# Shaping a nanobody against an XRE-family antidote protein

The target is a bacterial plasmid maintenance system antidote protein of the XRE family, or possibly one domain of it.

Target sequence: MPIPRHPGRVLVEDILEPLGVTQTAFASHLGWTFARLNEITNARRGITPDSALSLSEAIPGTTPEFWMDRQRDWDLHMARPSHATGTPFPFDPEKQAEHSIRAVVERWTAPDLRKD

Its site combines helical residues, including V10, D14, I15, L19, H29, F66, W67 and R70, with loop residues such as P2, R5, V21 and I59 through T62.

The binder is a nanobody that initially contacts the target mainly through its CDR3 loop. Numbering runs sequentially along each chain, without an antibody scheme.

Starting nanobody: QVQLVESGGGLVQAGGSLRLSCAVSGRTVSDVNAGWFRQAPGKEREFVATIAPGEGSTLYADSVKGRFTISRDTAKNMVFLQMNSLKIEDTALYYCAVFEITPDYYSGTLTVTFYWGQGTQVTVSS

Structure prediction before any mutation:
């Protein structure tokens, strides 16, 4: 599995550098300040959904999901080394909420075992 | 199969005009980035003009602004470069190109793929 890159690094390395596009020109096209774009390309600022929408519109062939997936993978990669391991919640299937708006899904593998 | 065939180059006097054409097959011209690039002897290939997919926003190198116009014809699936007020410095081999960007969701990479024509020579004489 490849090591994830920050979406800003993907933008610079895969698009701007190979195509000779300056950050100034690209930020101007997006209607962003240079600082906003520069912080993203230097991995100091993450991609929001609005940023992902704007990037996908500027770069046909990409999707907002592509950009958000890069951010998700980066955030998890950066979080794992320092994350303290948690424990599973001890669900008790014999206890049910007095009031619930959600259906519990039950599947019957042997219908003749069920009594009404 | 993507193919690009340029035409319209030739010898022209300074101050004259030429229209370059590029027939595109294997892609719909309005769905891709299309452009013109040029290379003079002993120099690196340089950007001249591009036209974006969809609405067709254009971009020009500073050296050709106001003199050159990129356009496309979706019915004929062609790209054009109208070159006016030609200068000796415009002498070069002119390439049509289309390019597209493809994501790989597994690797998280974007690949830029260029498809190049064979080039058509423009020679501007005094």
């Amino acid at each position: 599995m490849p090591i994830p890159r920050h979406p800003g690094r993907v933008l610079v390395e895969d698009i701007l550098e190979p195509l000779g596009v300056t950050q100034t020109a690209f930020a101007s096209h997006l209607g962003w300040t240079f600082a906003r774009l520069n912080e993203i390309t230097n991995a100091r600022r993450g991609i929001t959904p609005d940023s992902a929408l704007s990037l996908s519109e500027a770069i046909p062939g990409t999707t907002p999901e592509f950009w958000m997936d890069r951010q998700r993978d980066w955030d998890l990669h950066m979080a794992r080394p320092s994350h303290a391991t948690g424990t599973p919640f001890p669900f008790d299937p014999e206890k049910q909420a007095e009031h619930s708006i959600r259906a519990v899904v039950e599947r019957w593998t042997a219908p003749d075992l069920r009594k009404d | 199969q993507v193919q690009l065939v340029e035409s319209g180059g030739g010898l022209v006097q300074a101050g004259g005009s030429l229209r370059l054409s590029c027939a595109v097959s294997g892609r719909t011209v309005s769905d891709v980035n299309a452009g013109w690039f040029r290379q003079a002897p002993g120099k690196e290939r340089e950007f001249v003009a591009t036209i974006a997919p969809g609405e067709g926003s254009t971009l020009y190198a500073d050296s050709v602004k106001g003199r050159f116009t990129i356009s496309r014809d979706t019915a004929k699936n062609m790209v054009f470069l109208q070159m006016n007020s030609l200068k000796i410095e415009d002498t070069a081999l002119y390439y049509c190109a289309v390019f597209e960007i493809t994501p790989d969701y597994y690797s998280g990479t974007l690949t830029v793929t260029f498809y190049w024509g064979q080039g058509t020579q423009v020679t501007v004489s005094s």

Each candidate makes swaps in the template, the best nanobody so far, and is compared with it. All structures and binding effects here are computed, not measured.

## 1. I101R and D104Q

Problem: What happens when CDR3 takes I101R and D104Q?

Solution: Computed binding drops sharply, and no reliable pose emerges. In the template, I101 rests against the target's I15 and I59, while D104 only grazes target F66. Burying a charge between isoleucines is the likelier cost, though neither swap is tested alone.

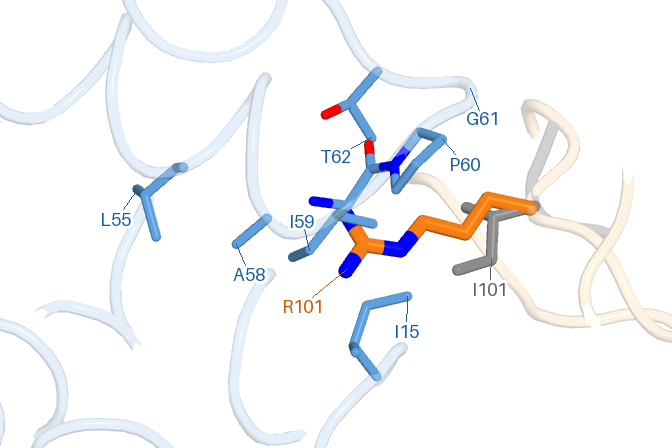
I101R is overlaid on the template's pose near target I15, I59 and P60, with the old side chain gray, the new one orange and target residues blue. Only one of the repeated predictions is pictured each time, with dashes for its possible hydrogen bonds; the text follows the consensus of the predictions, so the two can differ.

## 2. Y106S

Problem: How does Y106S fare on its own?

Solution: It scores below the template, with an uncertain pose. The original tyrosine lies against the target's M1 and P2. A small, polar serine may offer less contact there or leave the loop less firmly shaped.

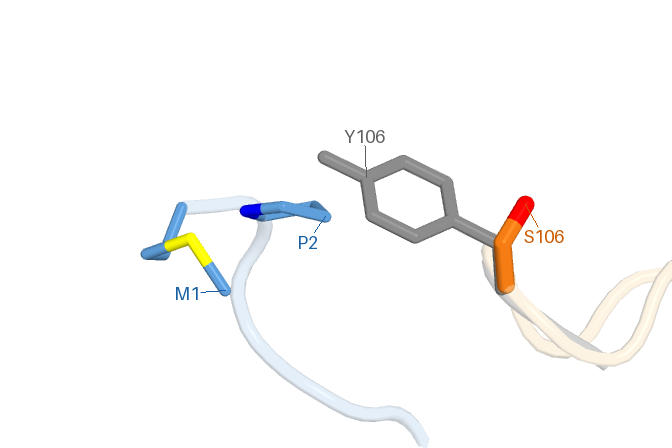
Y106S is shown beside target M1 and P2.

## 3. S107L, G108R and F114Y

Problem: What do S107L, G108R and F114Y do together?

Solution: They are predicted to be very harmful, leaving no dependable pose. In the template, S107 brushes target P2, the G108 backbone hydrogen-bonds to target R5, and F114 contacts target L19. An arginine near the target's own arginines could bring crowding and repulsion, but the three effects cannot be separated.

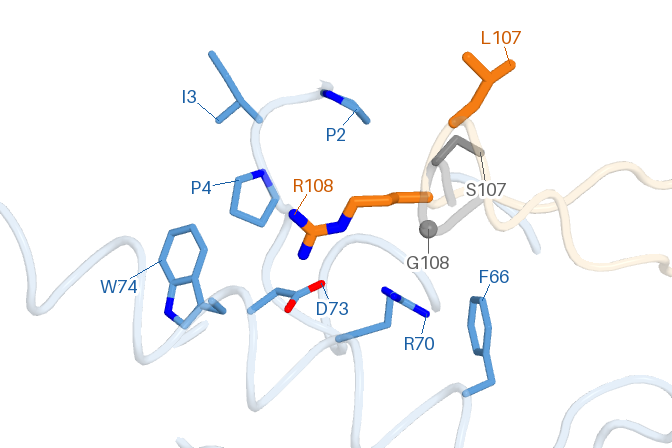
G108R and S107L are overlaid on the template's pose near target P2, P4, R70 and D73.

## 4. T109S

Problem: Does removing a methyl group with T109S matter?

Solution: Computed binding holds about level, and the template stays. Threonine skims the target's R5, D14 and F66, whereas serine hydrogen-bonds to R5. Losses may offset that gain: binder Y105 gives up its bonds to target T63 and R70, and binder G108 its bond to R5.

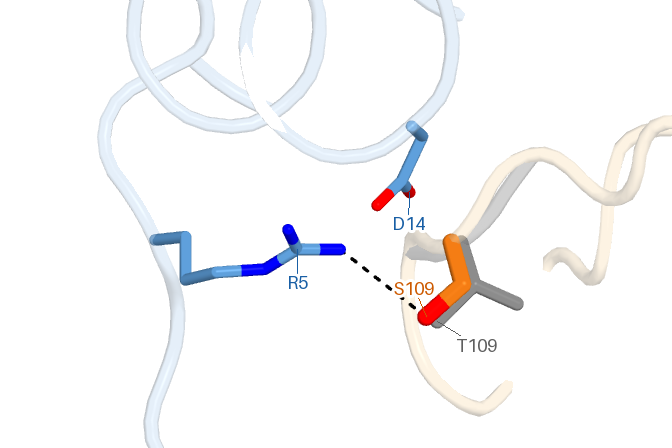
T109S is shown with target R5 and D14.

## 5. G108D and T109S

Problem: What if G108D accompanies T109S?

Solution: The candidate scores far below the template and cannot be placed reliably. Since T109S alone is about neutral, suspicion falls on G108D. Glycine, whose backbone bonds to target R5, may allow a close approach that a side chain disturbs.

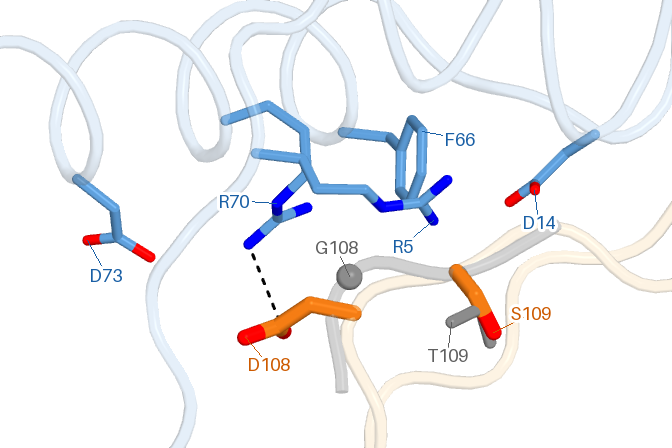
G108D and T109S are shown with target R5, D14, R70 and D73.

## 6. Y106I and L110M

Problem: How do the nonpolar swaps Y106I and L110M fare?

Solution: Computed binding goes down steeply, with no trustworthy pose. The template's L110 nestles among target V10, D14, I15, T62, F66 and W67, and its backbone bonds to D14. Flexible methionine may fill this pocket less well, though replacing Y106 beside target M1 and P2 could also contribute.

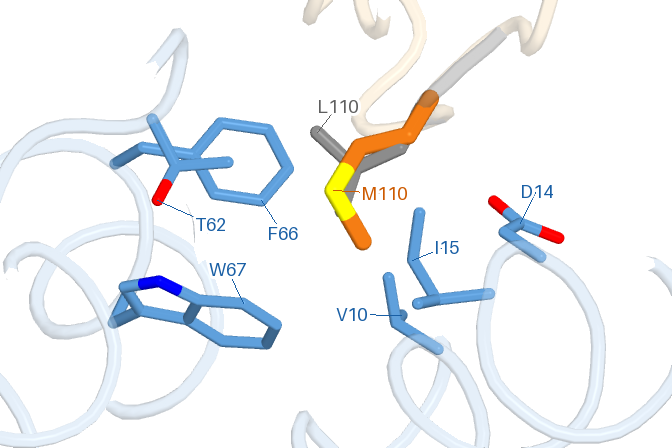
L110M is shown among target V10, D14, I15, T62, F66 and W67.

## 7. A34M

Problem: What does A34M do in CDR1?

Solution: The candidate scores far above the template and replaces it. Neither alanine nor methionine holds a steady target contact, so the effect appears indirect. Binder F47 now meets target V21, and binder L59 meets V21 and A25. Meanwhile, binder Y106 leaves target M1 and P2, and binder G108 loses its bond to R5. Methionine may adjust the nanobody's internal packing so that more of its face reaches the target.

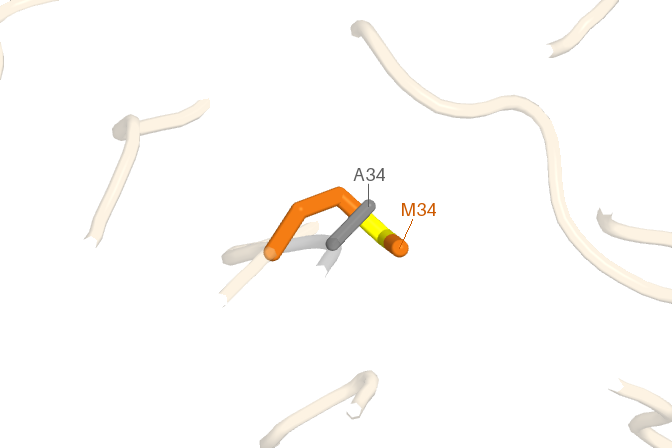
A34M is shown with no target residue close enough to draw.

## 8. N33Y, L59A and Y105A

Problem: What follows from combining N33Y, L59A and Y105A?

Solution: The set is predicted to be strongly harmful. Y33 gains firmer contact with target P60, but A59 loses leucine's hold on target V21, A25 and H29. A105 only grazes target R70, where tyrosine bonded to T63 and lay against F66. Binder F47 also leaves target V21. Trimming two interface side chains probably outweighs the gain.

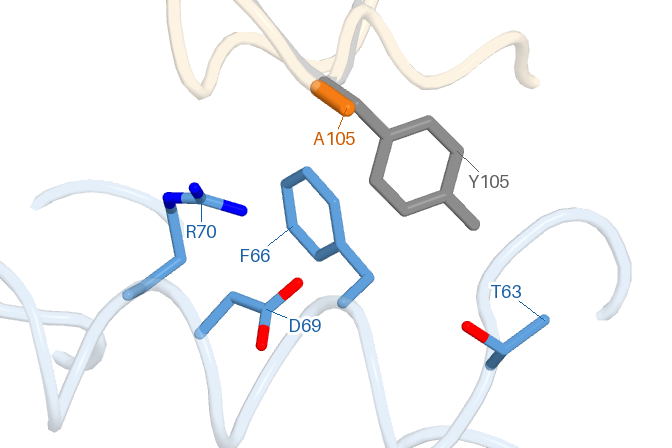
Y105A is shown with target T63, F66, D69 and R70.

## 9. E55T, F99Y and S107L

Problem: How does the template respond to E55T, F99Y and S107L?

Solution: Computed binding goes up, and all three swaps are carried forward. Locally, little changes: position 55 still lacks a steady contact, Y99 meets target L19 as phenylalanine did, and L107 still just brushes target P2. New hydrogen bonds appear elsewhere, from the binder's T58 backbone to target H29, its K65 to target S28, and its G108 backbone to target R5. These may explain the gain, but no single swap can claim it.

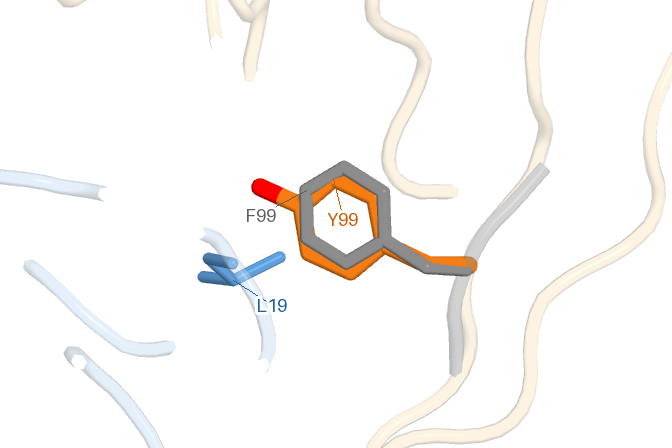
F99Y is shown beside target L19.

## 10. L107H and L110R

Problem: What is the effect of L107H with L110R?

Solution: This candidate falls far below the template, and its pose is unresolved. L107 has only a glancing contact with target P2, but L110 sits among target V10, I15, F66 and W67. Placing a charge in that oily pocket is the more plausible cause.

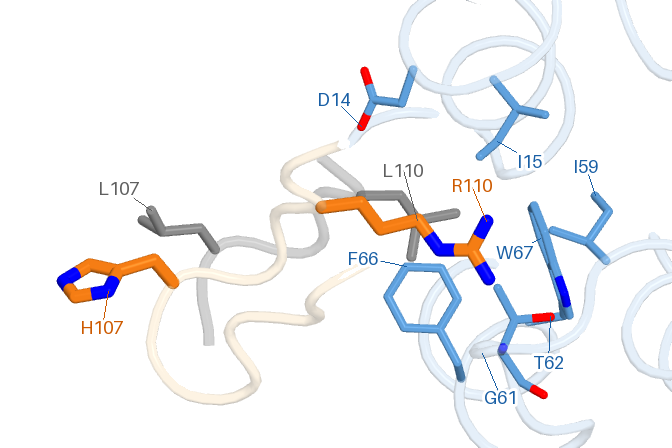
L110R and L107H are overlaid on the template's pose near target D14, I15, F66 and W67.

## 11. Y99T, Y106I and T109V

Problem: Where do Y99T, Y106I and T109V lead?

Solution: Computed binding falls a long way, and no convincing pose remains. The swaps remove the rings lying against target L19 and against M1 and P2, plus a hydroxyl near target R5 and D14. Three β-branched residues might also suit the loop poorly, but the cause is not isolated.

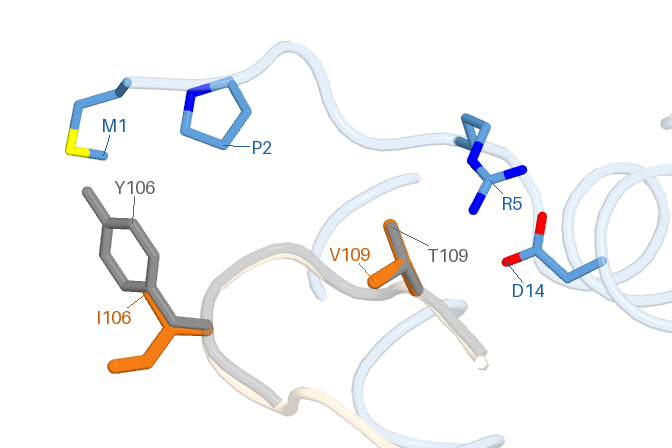
T109V and Y106I are shown with target M1, P2, R5 and D14.

## 12. Y106P and L107S

Problem: What comes of Y106P with L107S, a return to serine?

Solution: The pair is predicted to be roughly harmless, and the template is unchanged. P106 only skims target P2, giving up tyrosine's fuller contact with M1 and P2, while position 107 stays peripheral. Bonds from binder Y105 to target T63 and from binder G108 to target R5 also vanish. The contacts do not explain the even result; proline's rigidity may compensate.

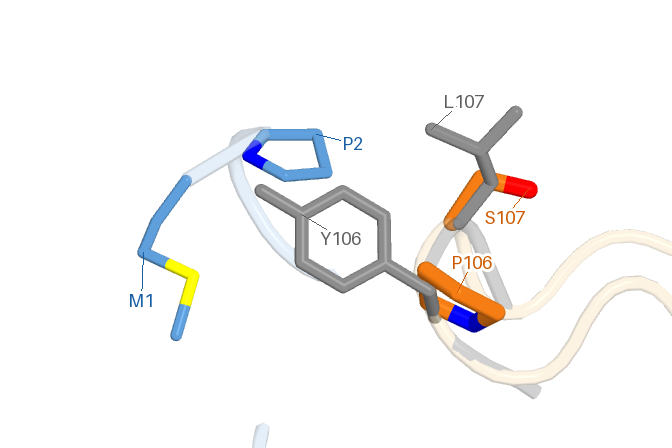
Y106P and L107S are shown beside target M1 and P2.

## 13. Y105N and L110I

Problem: How do Y105N and L110I work out together?

Solution: The candidate scores above the template and takes its place. Tyrosine's contacts with target T63 and F66 give way to N105 hydrogen bonds with D69 and R70, including a backbone bond to R70. I110 loses target T62 but keeps V10, I15, F66, W67 and the backbone bond to D14. Binder P103 gains target G61 and T62. An amide seems suited to the charged rim and isoleucine to the pocket, though their separate contributions are unknown.

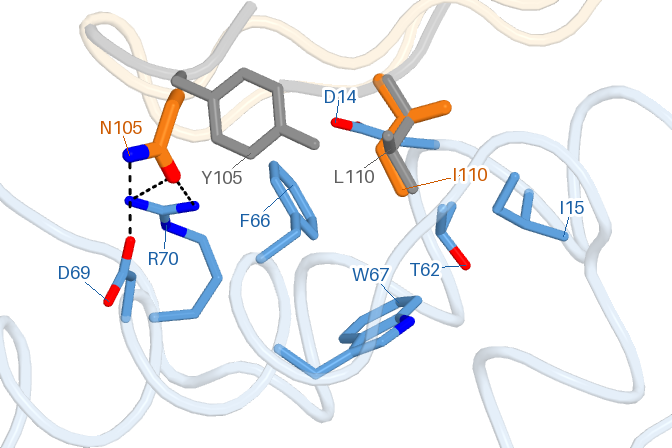
L110I and Y105N are shown with target I15, F66, W67, D69 and R70.

## 14. A52E

Problem: What does A52E change in CDR2?

Solution: It scores about level with the template and is not kept. Alanine hardly reaches target P60, while glutamate lies against it and hydrogen-bonds to target H29. The cost of drawing a carboxylate out of water may cancel these gains.

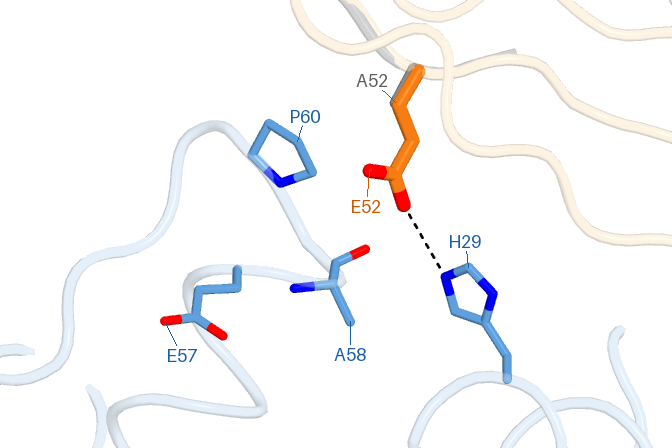
A52E is shown with target H29, E57, A58 and P60.

## 15. L59F and T109L

Problem: How do the larger side chains of L59F and T109L fare?

Solution: Computed binding goes down. F59 meets the same target residues as leucine, V21, A25 and H29, and L109 remains at the fringe of target R5, D14 and F66. Binder P53 loses target P60, and binder Y106 loses target P2. The added bulk may nudge the nanobody out of position.

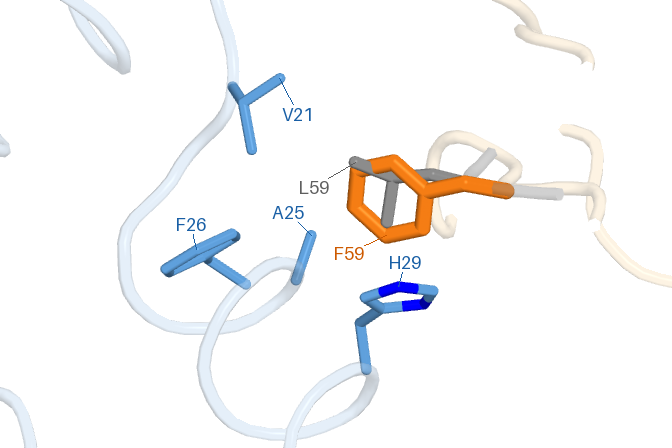
L59F is shown with target V21, A25, F26 and H29.

## 16. G108D

Problem: What does G108D do by itself?

Solution: It is predicted to be very harmful. Aspartate keeps the backbone bond to target R5 and forms a salt bridge with R70, but sits near the like-charged D73. Although binder I110 gains contact with target D14, binder N105 loses its backbone bond to R70 and binder Y106 leaves target P2. Repulsion and loop displacement probably outweigh the salt bridge.

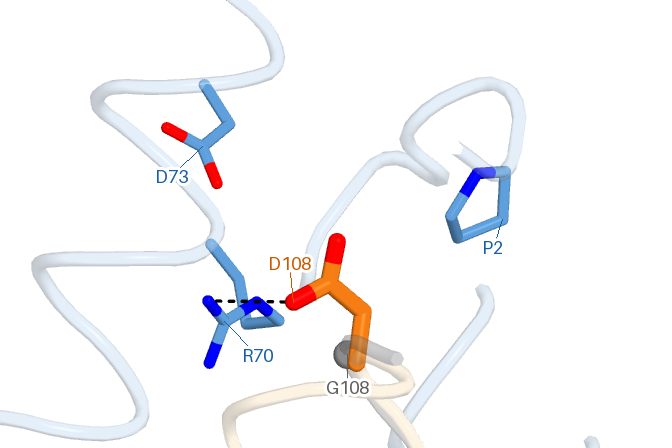
G108D is shown with target P2, R70 and D73.

## 17. S57N and G108F

Problem: What results from S57N with G108F?

Solution: The candidate scores below the template. Position 57 only grazes target H29 with either residue. F108 keeps the backbone bond to target R5 and adds contacts with P2, P4, R70 and D73. Again, binder N105 loses its backbone bond to R70 and binder Y106 leaves P2. This suggests that even an uncharged side chain at 108 displaces its neighbours, although S57N is not tested separately.

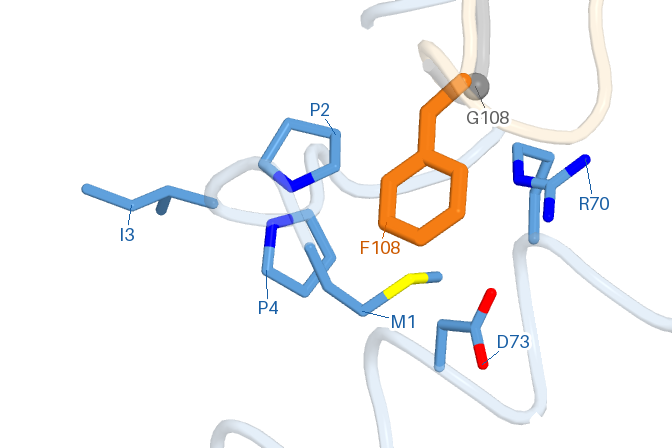
G108F is shown with target P2, P4, R70 and D73.

## What the predictions favor

The best design is candidate 13, carrying A34M, E55T, F99Y, Y105N, S107L and L110I. It scores far above the starting nanobody, and its modelled interface is confident.

Final nanobody: QVQLVESGGGLVQAGGSLRLSCAVSGRTVSDVNMGWFRQAPGKEREFVATIAPGTGSTLYADSVKGRFTISRDTAKNMVFLQMNSLKIEDTALYYCAVYEITPDNYLGTITVTFYWGQGTQVTVSS

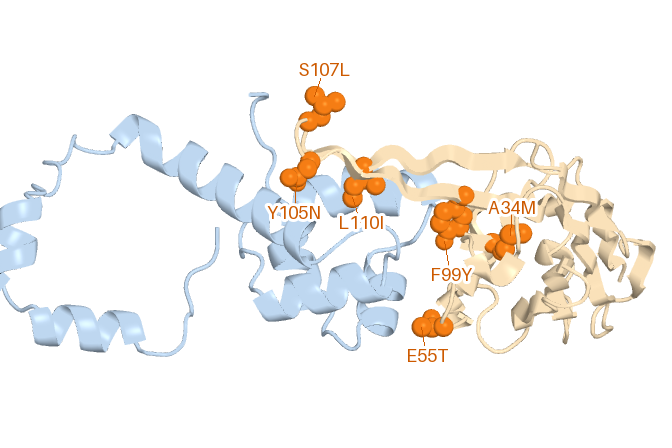
The final complex shows the target in pale blue, the binder in pale orange, and side chains that differ from the start as orange spheres.

The predictions favor a nonpolar core. Leucine or isoleucine at binder position 110 fills the pocket formed by target V10, I15, F66 and W67, while binder I101 covers target I15 and I59. The binder's aromatic F37, Y99 and F114 gather around target L19, and its P53 and P103 meet the target's P60 to T62 loop. Binder F47 and L59 extend the interface over target V21, apparently helped indirectly by binder M34.

At the rim, the models favor asparagine at binder position 105, bonding to target D69 and R70, and glycine at 108, its backbone bonding to target R5. Binder position 106 accepts tyrosine or, alongside S107, proline.

Candidates with arginine at binder positions 101 or 110, any tested replacement for G108, serine or isoleucine at 106, or alanine or phenylalanine at 59 all score lower, though many carry other swaps too. Those choices are best avoided, as is adding a contact that displaces existing ones.